Notes on a nanobody against an SDR family oxidoreductase

The residue to notice first in this site is a tryptophan on the target. It is broad, flat and aromatic, and it stands at the end of a helix, beside an arginine from the same helix and a glycine from the loop that follows. Most of the surface around it is greasy, so a binder here has to cover apolar side chains while also satisfying the few polar groups among them.

The target is an SDR family oxidoreductase from the Terrabacteria group, a family of enzymes that typically use a nicotinamide cofactor. The binder is a nanobody, a single antibody domain that reaches its target mainly through three loops: CDR1, CDR2 and CDR3. Structures and outcomes here are computed, not measured: a model predicts each interface and scores it, and the changes in binding come from those scores.

Target sequence: MHELNVADKSGVQALPATVARRWGAVDGLVHCAGIIQPFTRLKDLDFETIDRVFSVNWSGTLYLTKTFLPVLLDRPEGHIVNVSSMGGFLPVPGQTIYGASKAAVKLLTEGLHAECEGTTVRVTSVFPGGVATNIGANSGVAMPVDEAAAARQAGRITTPERAARDILDGMERDAYRVLIGSDARMMDRLYRLSPRRAAGLIATKMKDLLNR

Starting nanobody sequence: QVQLQESGGGLVQAGGSLRLSCAASGNISDFAFVGWYRQAPGKERELVASITISGYTDYADSVKGRFTISRDNAKNTVYLQMNSLKPEDTAVYYCAASPFYIIIGNRPVAGGPDYWGQGTQVTVSS

Predicted starting complex, target first:
């Protein structure tokens, strides 16, 4: 009663009936919770952590999205918003499993957008960039961005308040993709033009941090 | 595992103010929906204020205009400023967070809060 684990399929499957009984018709779903892995190379990452990242980030998103989809399709207008990450399209050394889990969320959400064309359900993928949020400091997972690097990237690293505004704006215009932060927008463009060069740039920066 | 800890409750005279704090051991901005709930003796727990990841705030009619929810991500804390308190505001107040929310009409609603605080007592004397 006091806690729902989104990785618990049966618990999630029970939600639409509970919600309908208490509040009636559901017109949208916004899911953004996820966990990040420790900043470390894949060879040093244990299987328990790998399984946990996928169970929360991937399975949780999948269960919620699939479970609520038929409910939303019955509505005159429905919204699904799933939060991925810049790391879901940009390979970052030290974050390989996190990135893979968010790439799965990305492809699920964008594929679902295509399946929902012509229906009343609008589907938005959200890609936050940067690490200026509290994610690394408060999740027990080390982020590779130091305080000096974050300060130098001021204006390119999105604050939580600006991220909230960008998500709201994307929902209001039924956006296909919302890129949050100038770093996410820049790296998205660079990766789409030259995947190898974009990956190389990030790899060079992360190599020094991984070797410390 | 995220833990939430409320503080700031206490005894206050009618017309007074209190500010409740909800500190998270995890990153509170990882949650799409954070709410303050209250439960008076013999009553169901009710949502009094909420804030979403998109910054949308909502209030129960009984507290609208008197209570203000806010988020301070630098301190990893969500606040409930309670002004013009009335004896009927007496309750145990709980902070809760959810990784997702649903939309009913135009109103965001927690799909089922995943994490709850221990609660803090607020008592308003006449």
């Amino acid at each position: 009663m006091h806690e729902l684990n989104v990785a618990d399929k049966s618990g999630v499957q029970a939600l639409p009936a509970t919600v309908a009984r208490r509040w009636g018709a559901v017109d949208g779903l916004v899911h953004c919770a996820g966990i990040i892995q420790p900043f470390t190379r894949l060879k040093d990452l244990d299987f328990e952590t790998i399984d946990r990242v996928f169970s929360v980030n991937w399975s949780g998103t999948l269960y919620l999205t699939k479970t609520f989809l038929p409910v939303l399709l019955d509505r005159p207008e429905g919204h699904i918003v799933n939060v991925s990450s810049m790391g879901g399209f940009l390979p970052v050394p030290g974050q390989t499993i996190y990135g893979a889990s968010k790439a799965a969320v990305k492809l699920l959400t964008e594929g679902l957008h295509a399946e929902c064309e012509g229906t009343t359900v609008r589907v938005t993928s959200v890609f936050p960039g940067g690490v200026a949020t509290n994610i690394g400091a408060n999740s027990g997972v080390a982020m590779p961005v130091d305080e000096a690097a974050a300060a130098r990237q001021a204006g390119r690293i999105t604050t939580p308040e600006r991220a909230a505004r960008d998500i709201l704006d994307g929902m209001e215009r039924d956006a296909y993709r919302v890129l949050i932060g100038s770093d996410a927008r820049m790296m998205d463009r660079l990766y789409r033009l030259s995947p190898r060069r974009a990956a190389g740039l990030i790899a060079t920066k992360m190599k020094d941090l991984l070797n410390r | 595992q995220v833990q939430l800890q409320e503080s700031g409750g206490g005894l206050v005279q009618a017309g007074g103010s209190l500010r409740l704090s909800c500190a998270a051991s995890g990153n509170i901005s990882d949650f799409a929906f954070v709410g303050w709930y209250r439960q008076a003796p013999g009553k169901e727990r009710e949502l009094v204020a909420s804030i979403t990841i998109s910054g949308y705030t909502d209030y129960a009619d009984s507290v609208k205009g008197r209570f203000t929810i806010s988020r301070d991500n630098a301190k990893n804390t969500v606040y409930l400023q309670m002004n013009s308190l009335k004896p009927e505001d007496t309750a145990v107040y709980y902070c809760a967070a959810s990784p997702f929310y649903i939309i009913i009409g135009n109103r965001p609603v927690a799909g089922g809060p995943d994490y709850w605080g221990q609660g803090t007592q607020v008592t308003v004397s006449s």

Residues are numbered sequentially along each chain, not by an antibody scheme. The tryptophan is W23 of the target, and the arginine beside it is R22. V19 and L15 lie further back on that helix, L64 and F68 come from another helix, and a strand runs from D27 to H31. In the starting nanobody, CDR3 does most of the work. Its Y101 and I103 make backbone hydrogen bonds to the strand, its F100 sits among apolar target residues, and its I104 and V109 rest against W23. This nanobody is the first baseline.

The first candidate carries the replacement F100P. In the baseline, this CDR3 phenylalanine fills a pocket made by the target's L4, V6, L15, L29, H31 and L64. F100P likely disfavors complex formation, and by a wide margin, so the baseline stays. The model finds no arrangement it trusts for P100, so there are no new contacts to read. A plausible reason is that proline is smaller than phenylalanine and has no aromatic ring, so it fills the pocket poorly.

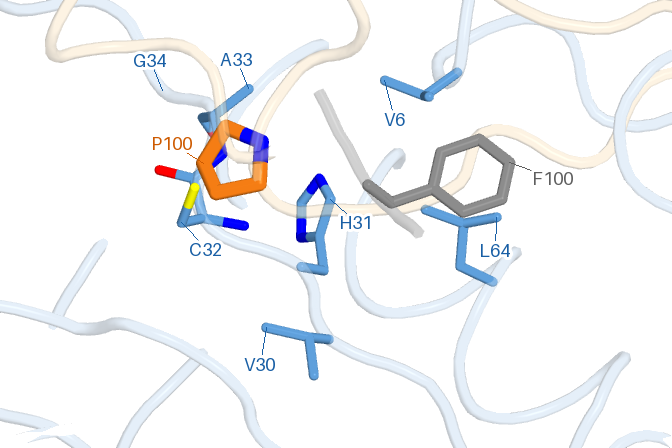
F100P, with the old side chain in gray, the new one in orange and the target's residues, among them V6, H31 and L64, in blue. The close-ups each come from a single predicted structure, whose polar contacts are dashed; a bond that most other predictions lack is treated as absent in the text.

The second candidate makes a milder replacement at the same position, F100L. The pocket is the same, and leucine is at least greasy. Even so, F100L within the binding region of the nanobody is predicted to disfavor binding to the target, again strongly, and the baseline is unchanged. Here too the model offers no reliable pose. Leucine keeps the apolar character but loses size and the ring, which suggests that grease alone is not enough in this pocket.

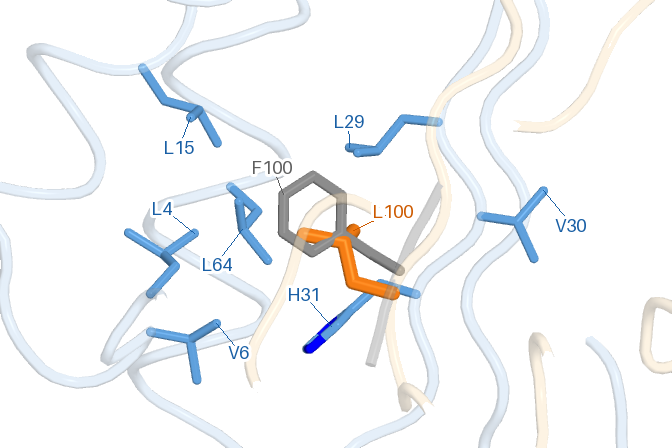
F100L, with the target's L4, V6, L15, L29, H31 and L64 around it.

The next candidate combines three replacements: D30W in CDR1, and Y101W and G105T in CDR3. D30 only grazes the target's C32, A33 and G34. Y101 pairs backbone to backbone with V30 and also lies against it, while G105 gives a backbone hydrogen bond to D27. Predicted affinity after the three replacements stands far below that of the baseline, which is kept. No dependable pose emerges, so the contacts cannot say which change matters most. All three add bulk, and that may be the shared difficulty.

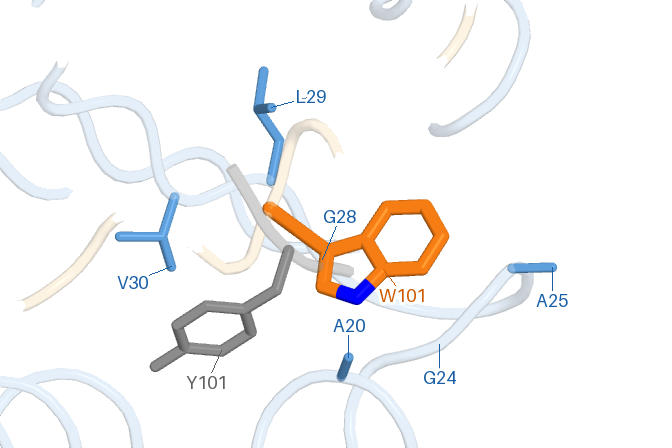
Y101W, with the target's A25, G28, L29 and V30 nearby.

G105L then tests the glycine position by itself. G105 has no side chain, and its contribution is the backbone hydrogen bond to the target's D27. The G105L variant's predicted affinity for the target decreases sharply, and the baseline remains. The model does not settle on a believable placement for L105. A likely reason is size: leucine puts a bulky side chain where the baseline has none.

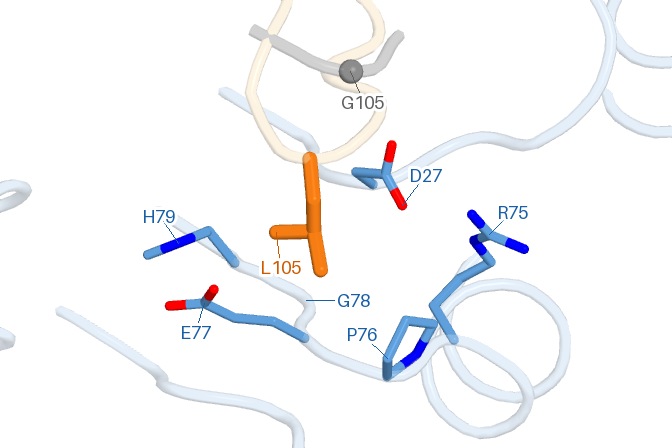
G105L, with the target's D27, R75, P76 and E77 among the residues drawn.

The following candidate is G111D, further along CDR3. In the baseline, G111 does little more than brush the target's L15. When G111D is introduced into the baseline, predicted binding to the target improves, and this variant becomes the new baseline. D111 now rests on V19, forms a salt bridge with R22 and hydrogen-bonds to W23. The probable gain is that a polar side chain now reaches the target where glycine had none to offer.

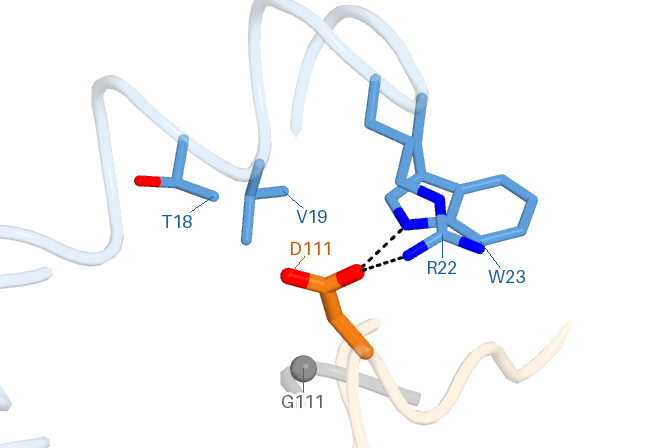
G111D, with the target's T18, V19, R22 and W23.

The next candidate replaces three CDR3 residues at once: P99F, I102L and P113L. P99 touches the target's V6 and shares a backbone hydrogen bond with C32. I102 sits against V19, V26 and F68, and P113 has no steady contact. Together, the three likely favor complex formation, and the variant is carried forward as the baseline. F99 keeps the bond to C32 and spreads over C32, G34, I35 and V56. L102 adds L29 to its neighbors, and L113 gains a backbone pairing with L4. In CDR1, N27, I28 and S29 pick up backbone hydrogen bonds to I36, N138 and G34, while G105 gives up its bond to D27. More apolar contact is a reasonable explanation, but the three changes arrive together and none can be credited alone.

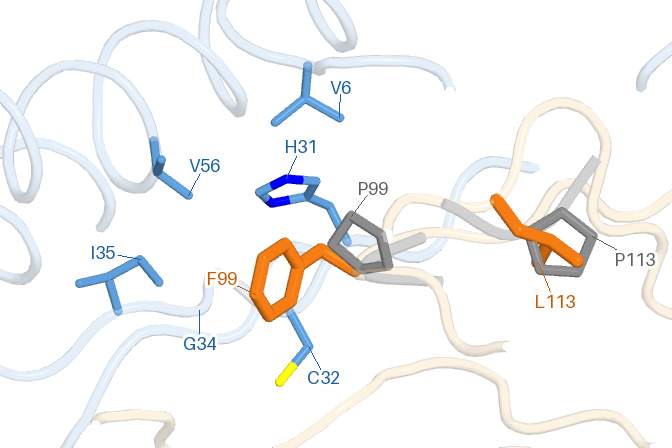
P99F and P113L, with the target's V6, C32, G34, I35 and V56.

Y101F removes a single hydroxyl group. Y101 pairs with the backbone of the target's V30 and lies against its side chain. Y101F within the binding region of the nanobody is predicted to have a neutral influence on binding to the target, so the baseline is kept. F101 makes the same contacts with V30. The hydroxyl has no listed partner on the target, which fits the lack of change.

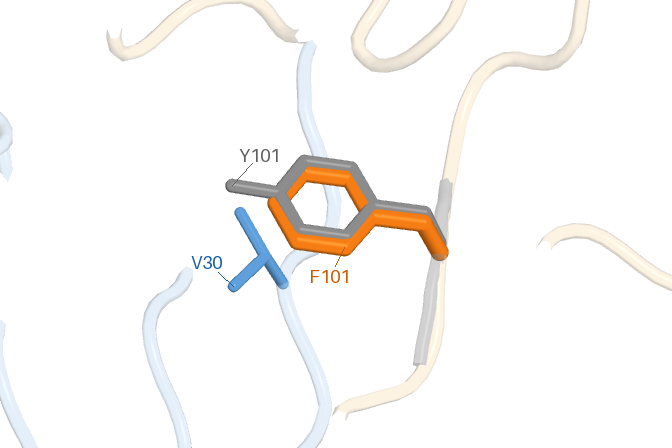
Y101F, with the target's V30.

Another triple follows: I53V in CDR2, with L102I and Y115S in CDR3. I53 touches the target's C32 and I167, L102 sits among V19, V26, L29 and F68, and Y115 lightly meets E3 and I35. Predicted affinity after these replacements stands far below that of the baseline, which does not change. V53 loses I167, I102 loses L29, and S115 only skims E3. The whole pose shifts as well: the CDR1 backbone bonds to I36, N138 and G34 disappear, while G105 regains its bond to D27. Smaller side chains at 53 and 115 may cover less of the target, but the shares of the three cannot be separated.

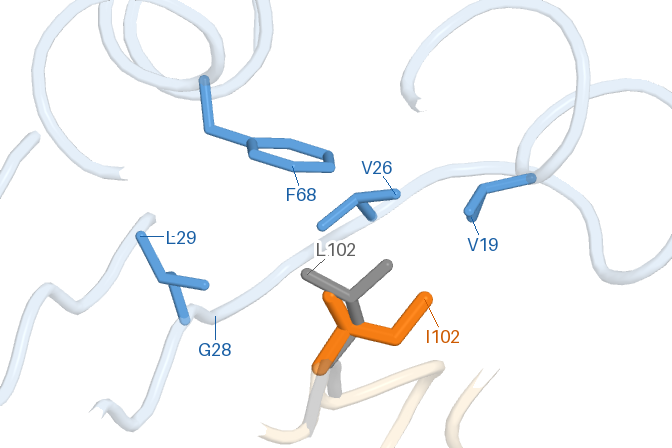
L102I, with the target's V19, V26, G28, L29 and F68.

The next candidate joins F100L, L102S and G105Q. F100 fills its usual pocket, L102 lies in the greasy patch formed by the target's V19, V26, L29 and F68, and G105 passes close to A25 and D27. The combined variant's predicted affinity for the target decreases sharply, and the baseline holds. No pose is clear enough to give contacts. One likely contributor is polarity, since serine is small and polar where leucine had apolar neighbors, though the other two changes may matter as much.

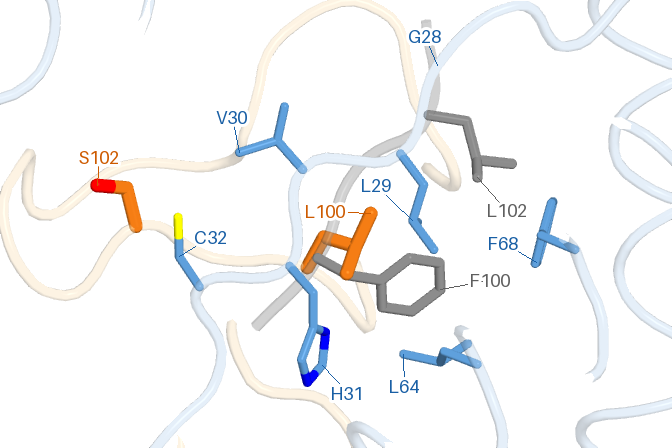
F100L and L102S, with the target's L29, H31, L64 and F68 among the residues drawn.

Y101W now appears alone. The tyrosine's contacts are the backbone pairing with the target's V30 and the packing against it. When Y101W is introduced into the baseline, predicted binding to the target declines steeply, and the baseline stays in place. W101 keeps both contacts with V30, so the damage shows elsewhere: N27 loses its bond to I36, and S29 loses its bonds to G34. W116 does gain a contact with E3. Tryptophan's greater size may disturb the fit around it, which would also agree with phenylalanine being tolerated here.

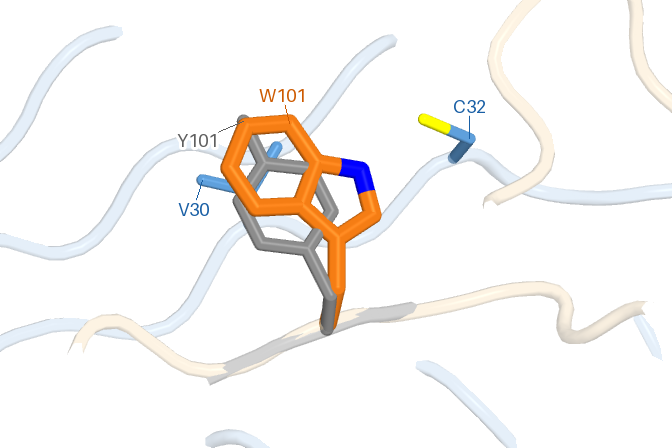
Y101W, with the target's V30 and C32.

The next candidate changes three neighbors in CDR3: L102M, I103H and I104G. L102 touches the target's V19, V26, L29 and F68. I103 pairs with the backbone of D27 and G28, and I104 covers W23, G24, A25 and V26. The trio likely disfavors complex formation by a large margin, and the baseline is retained. M102 loses L29, H103 keeps its contacts, and G104 is left with only a passing touch on A25, V26 and D27. The CDR1 backbone bonds vanish too, while A32 meets C32 and G105 bonds to D27. Removing the isoleucine side chain at 104 plausibly uncovers W23, but the candidate does not isolate that effect.

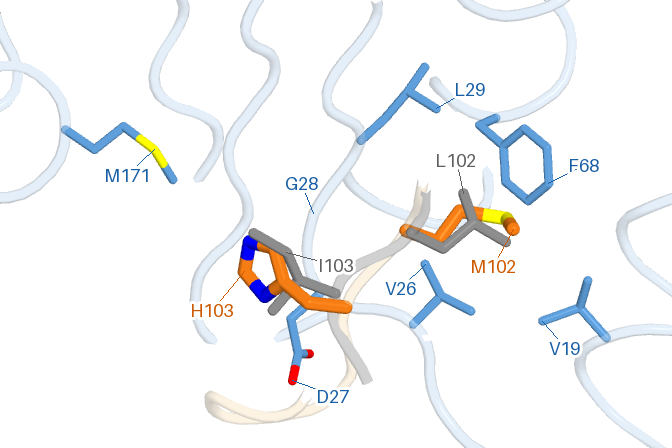
L102M and I103H, with the target's V19, V26, D27, G28, L29 and F68 among the residues drawn.

N27Q in CDR1, S54K in CDR2 and F100L in CDR3 come next. N27 pairs with the target's I36, S54 touches L168, and F100 fills its pocket. These replacements within the binding region of the nanobody are predicted to disfavor binding to the target, strongly, so the baseline is unchanged. Q27 keeps its bond and adds P38, while K54 leaves L168 for V81. L100 holds only H31 and L64, giving up L4, V6, L15 and L29. The smaller side chain at 100 is a likely part of the loss, but not provably all of it.

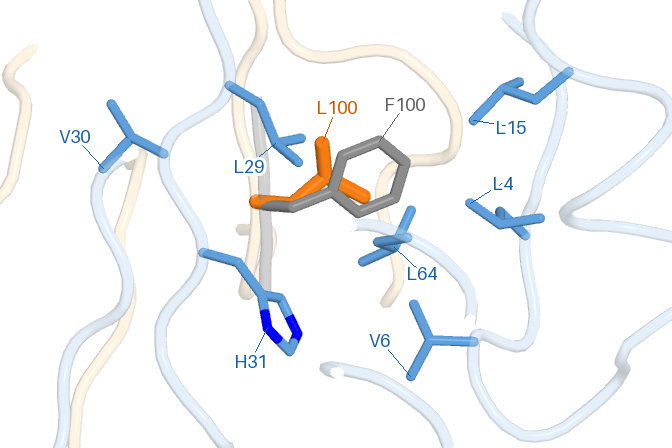
F100L, with the target's L4, V6, L15, L29, H31 and L64.

D111S takes away the charge facing R22. D111 rests on the target's V19 and forms the salt bridge. Predicted affinity after D111S stands about level with that of the baseline, which is kept. S111 touches W23 instead, S29 gains contact with G34, and S54 loses L168. Serine is still polar and still reaches the target, which may be why losing the salt bridge costs so little.

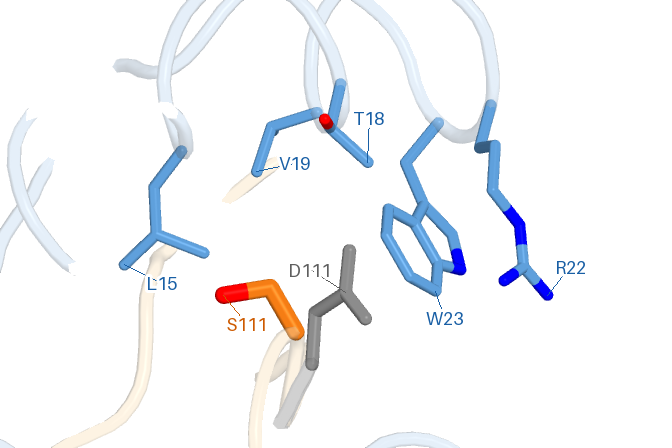
D111S, with the target's L15, T18, V19, R22 and W23.

G105V returns to the glycine, which in this baseline merely passes near the target's A25 and D27. The G105V variant's predicted affinity for the target decreases sharply, and the baseline stands. The model gives no pose worth reading. As with leucine, added bulk is the simplest explanation.

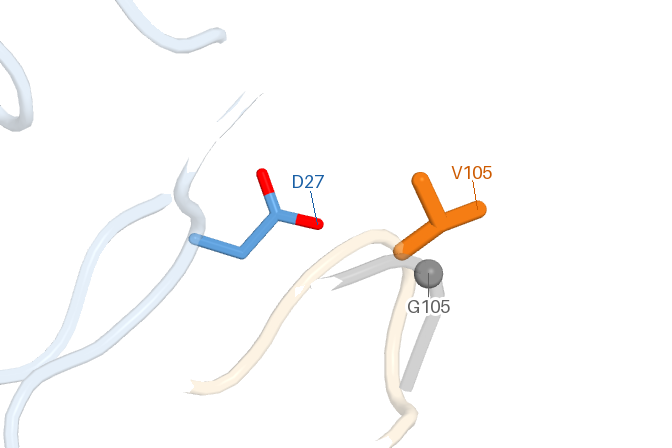
G105V, with the target's D27.

Another candidate combines F100L, L102I and V109I. F100 and L102 hold their familiar apolar contacts, and V109 rests on the target's W23. When the three are introduced into the baseline, predicted binding to the target declines clearly, though less drastically than in the steepest losses, and the baseline is kept. L100 again reaches only H31 and L64, I102 loses L29, and I109 still meets W23. F99 lets go of C32 and V56, and I104 of V26, while I53 gains V83, L113 gains L15 and G105 bonds to D27. Poorer filling by L100 may contribute, but the share of each change is unknown.

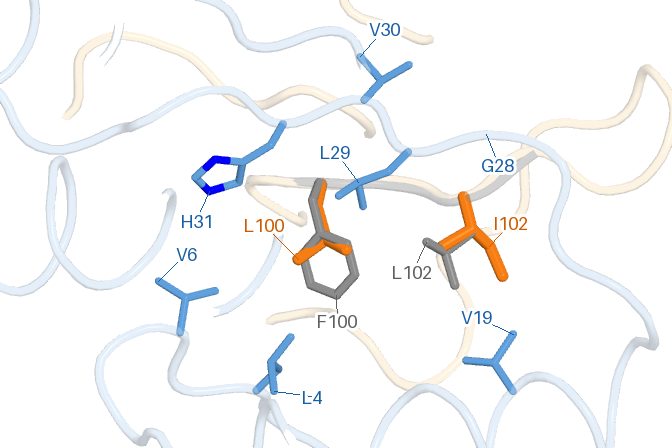
F100L and L102I, with the target's L4, V6, V19, L29 and H31 among the residues drawn.

The best design overall is therefore the baseline that carries G111D, P99F, I102L and P113L. It is predicted to bind far better than the starting nanobody, with a confident modelled interface.

Final nanobody sequence: QVQLQESGGGLVQAGGSLRLSCAASGNISDFAFVGWYRQAPGKERELVASITISGYTDYADSVKGRFTISRDNAKNTVYLQMNSLKPEDTAVYYCAASFFYLIIGNRPVADGLDYWGQGTQVTVSS

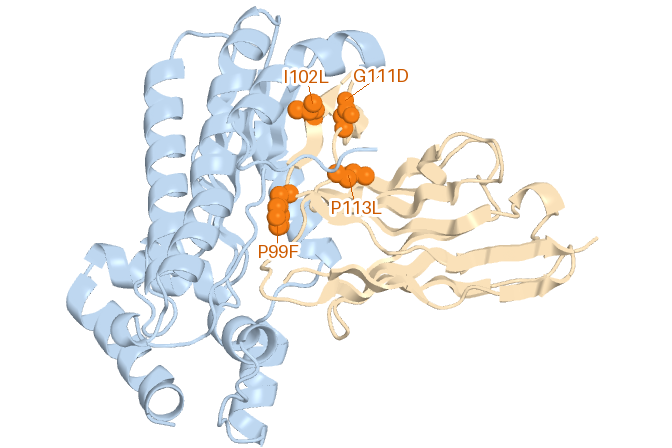
The whole final complex, target in pale blue and nanobody in pale orange, with the side chains that differ from the start as orange spheres.

What does this target want from a binder? The predictions favor a CDR3 that lies along the D27 to H31 strand and fills the greasy ground on either side. Position 100 needs a phenylalanine for the pocket around L15, L29 and L64; proline and leucine each fail there alone. Position 101 accepts tyrosine or phenylalanine beside V30, but not tryptophan. Position 105 should stay glycine, since leucine and valine each fail alone, and threonine and glutamine appear only in losing combinations.

At 111, a short polar side chain near R22 and W23 is preferred to glycine, and aspartate and serine come out about equal, so the salt bridge looks optional. Phenylalanine at 99, leucine at 102 and leucine at 113 are favored as a set, with their separate shares unknown. An apolar side chain at 104 appears useful against W23, though its loss was tested only alongside other changes. It also seems wise to protect the CDR1 backbone bonds to I36, N138 and G34, because some or all of them disappear in several of the weaker candidates. The things to avoid are bulk at 105, a smaller side chain at 100 and, more tentatively, a polar one at 102.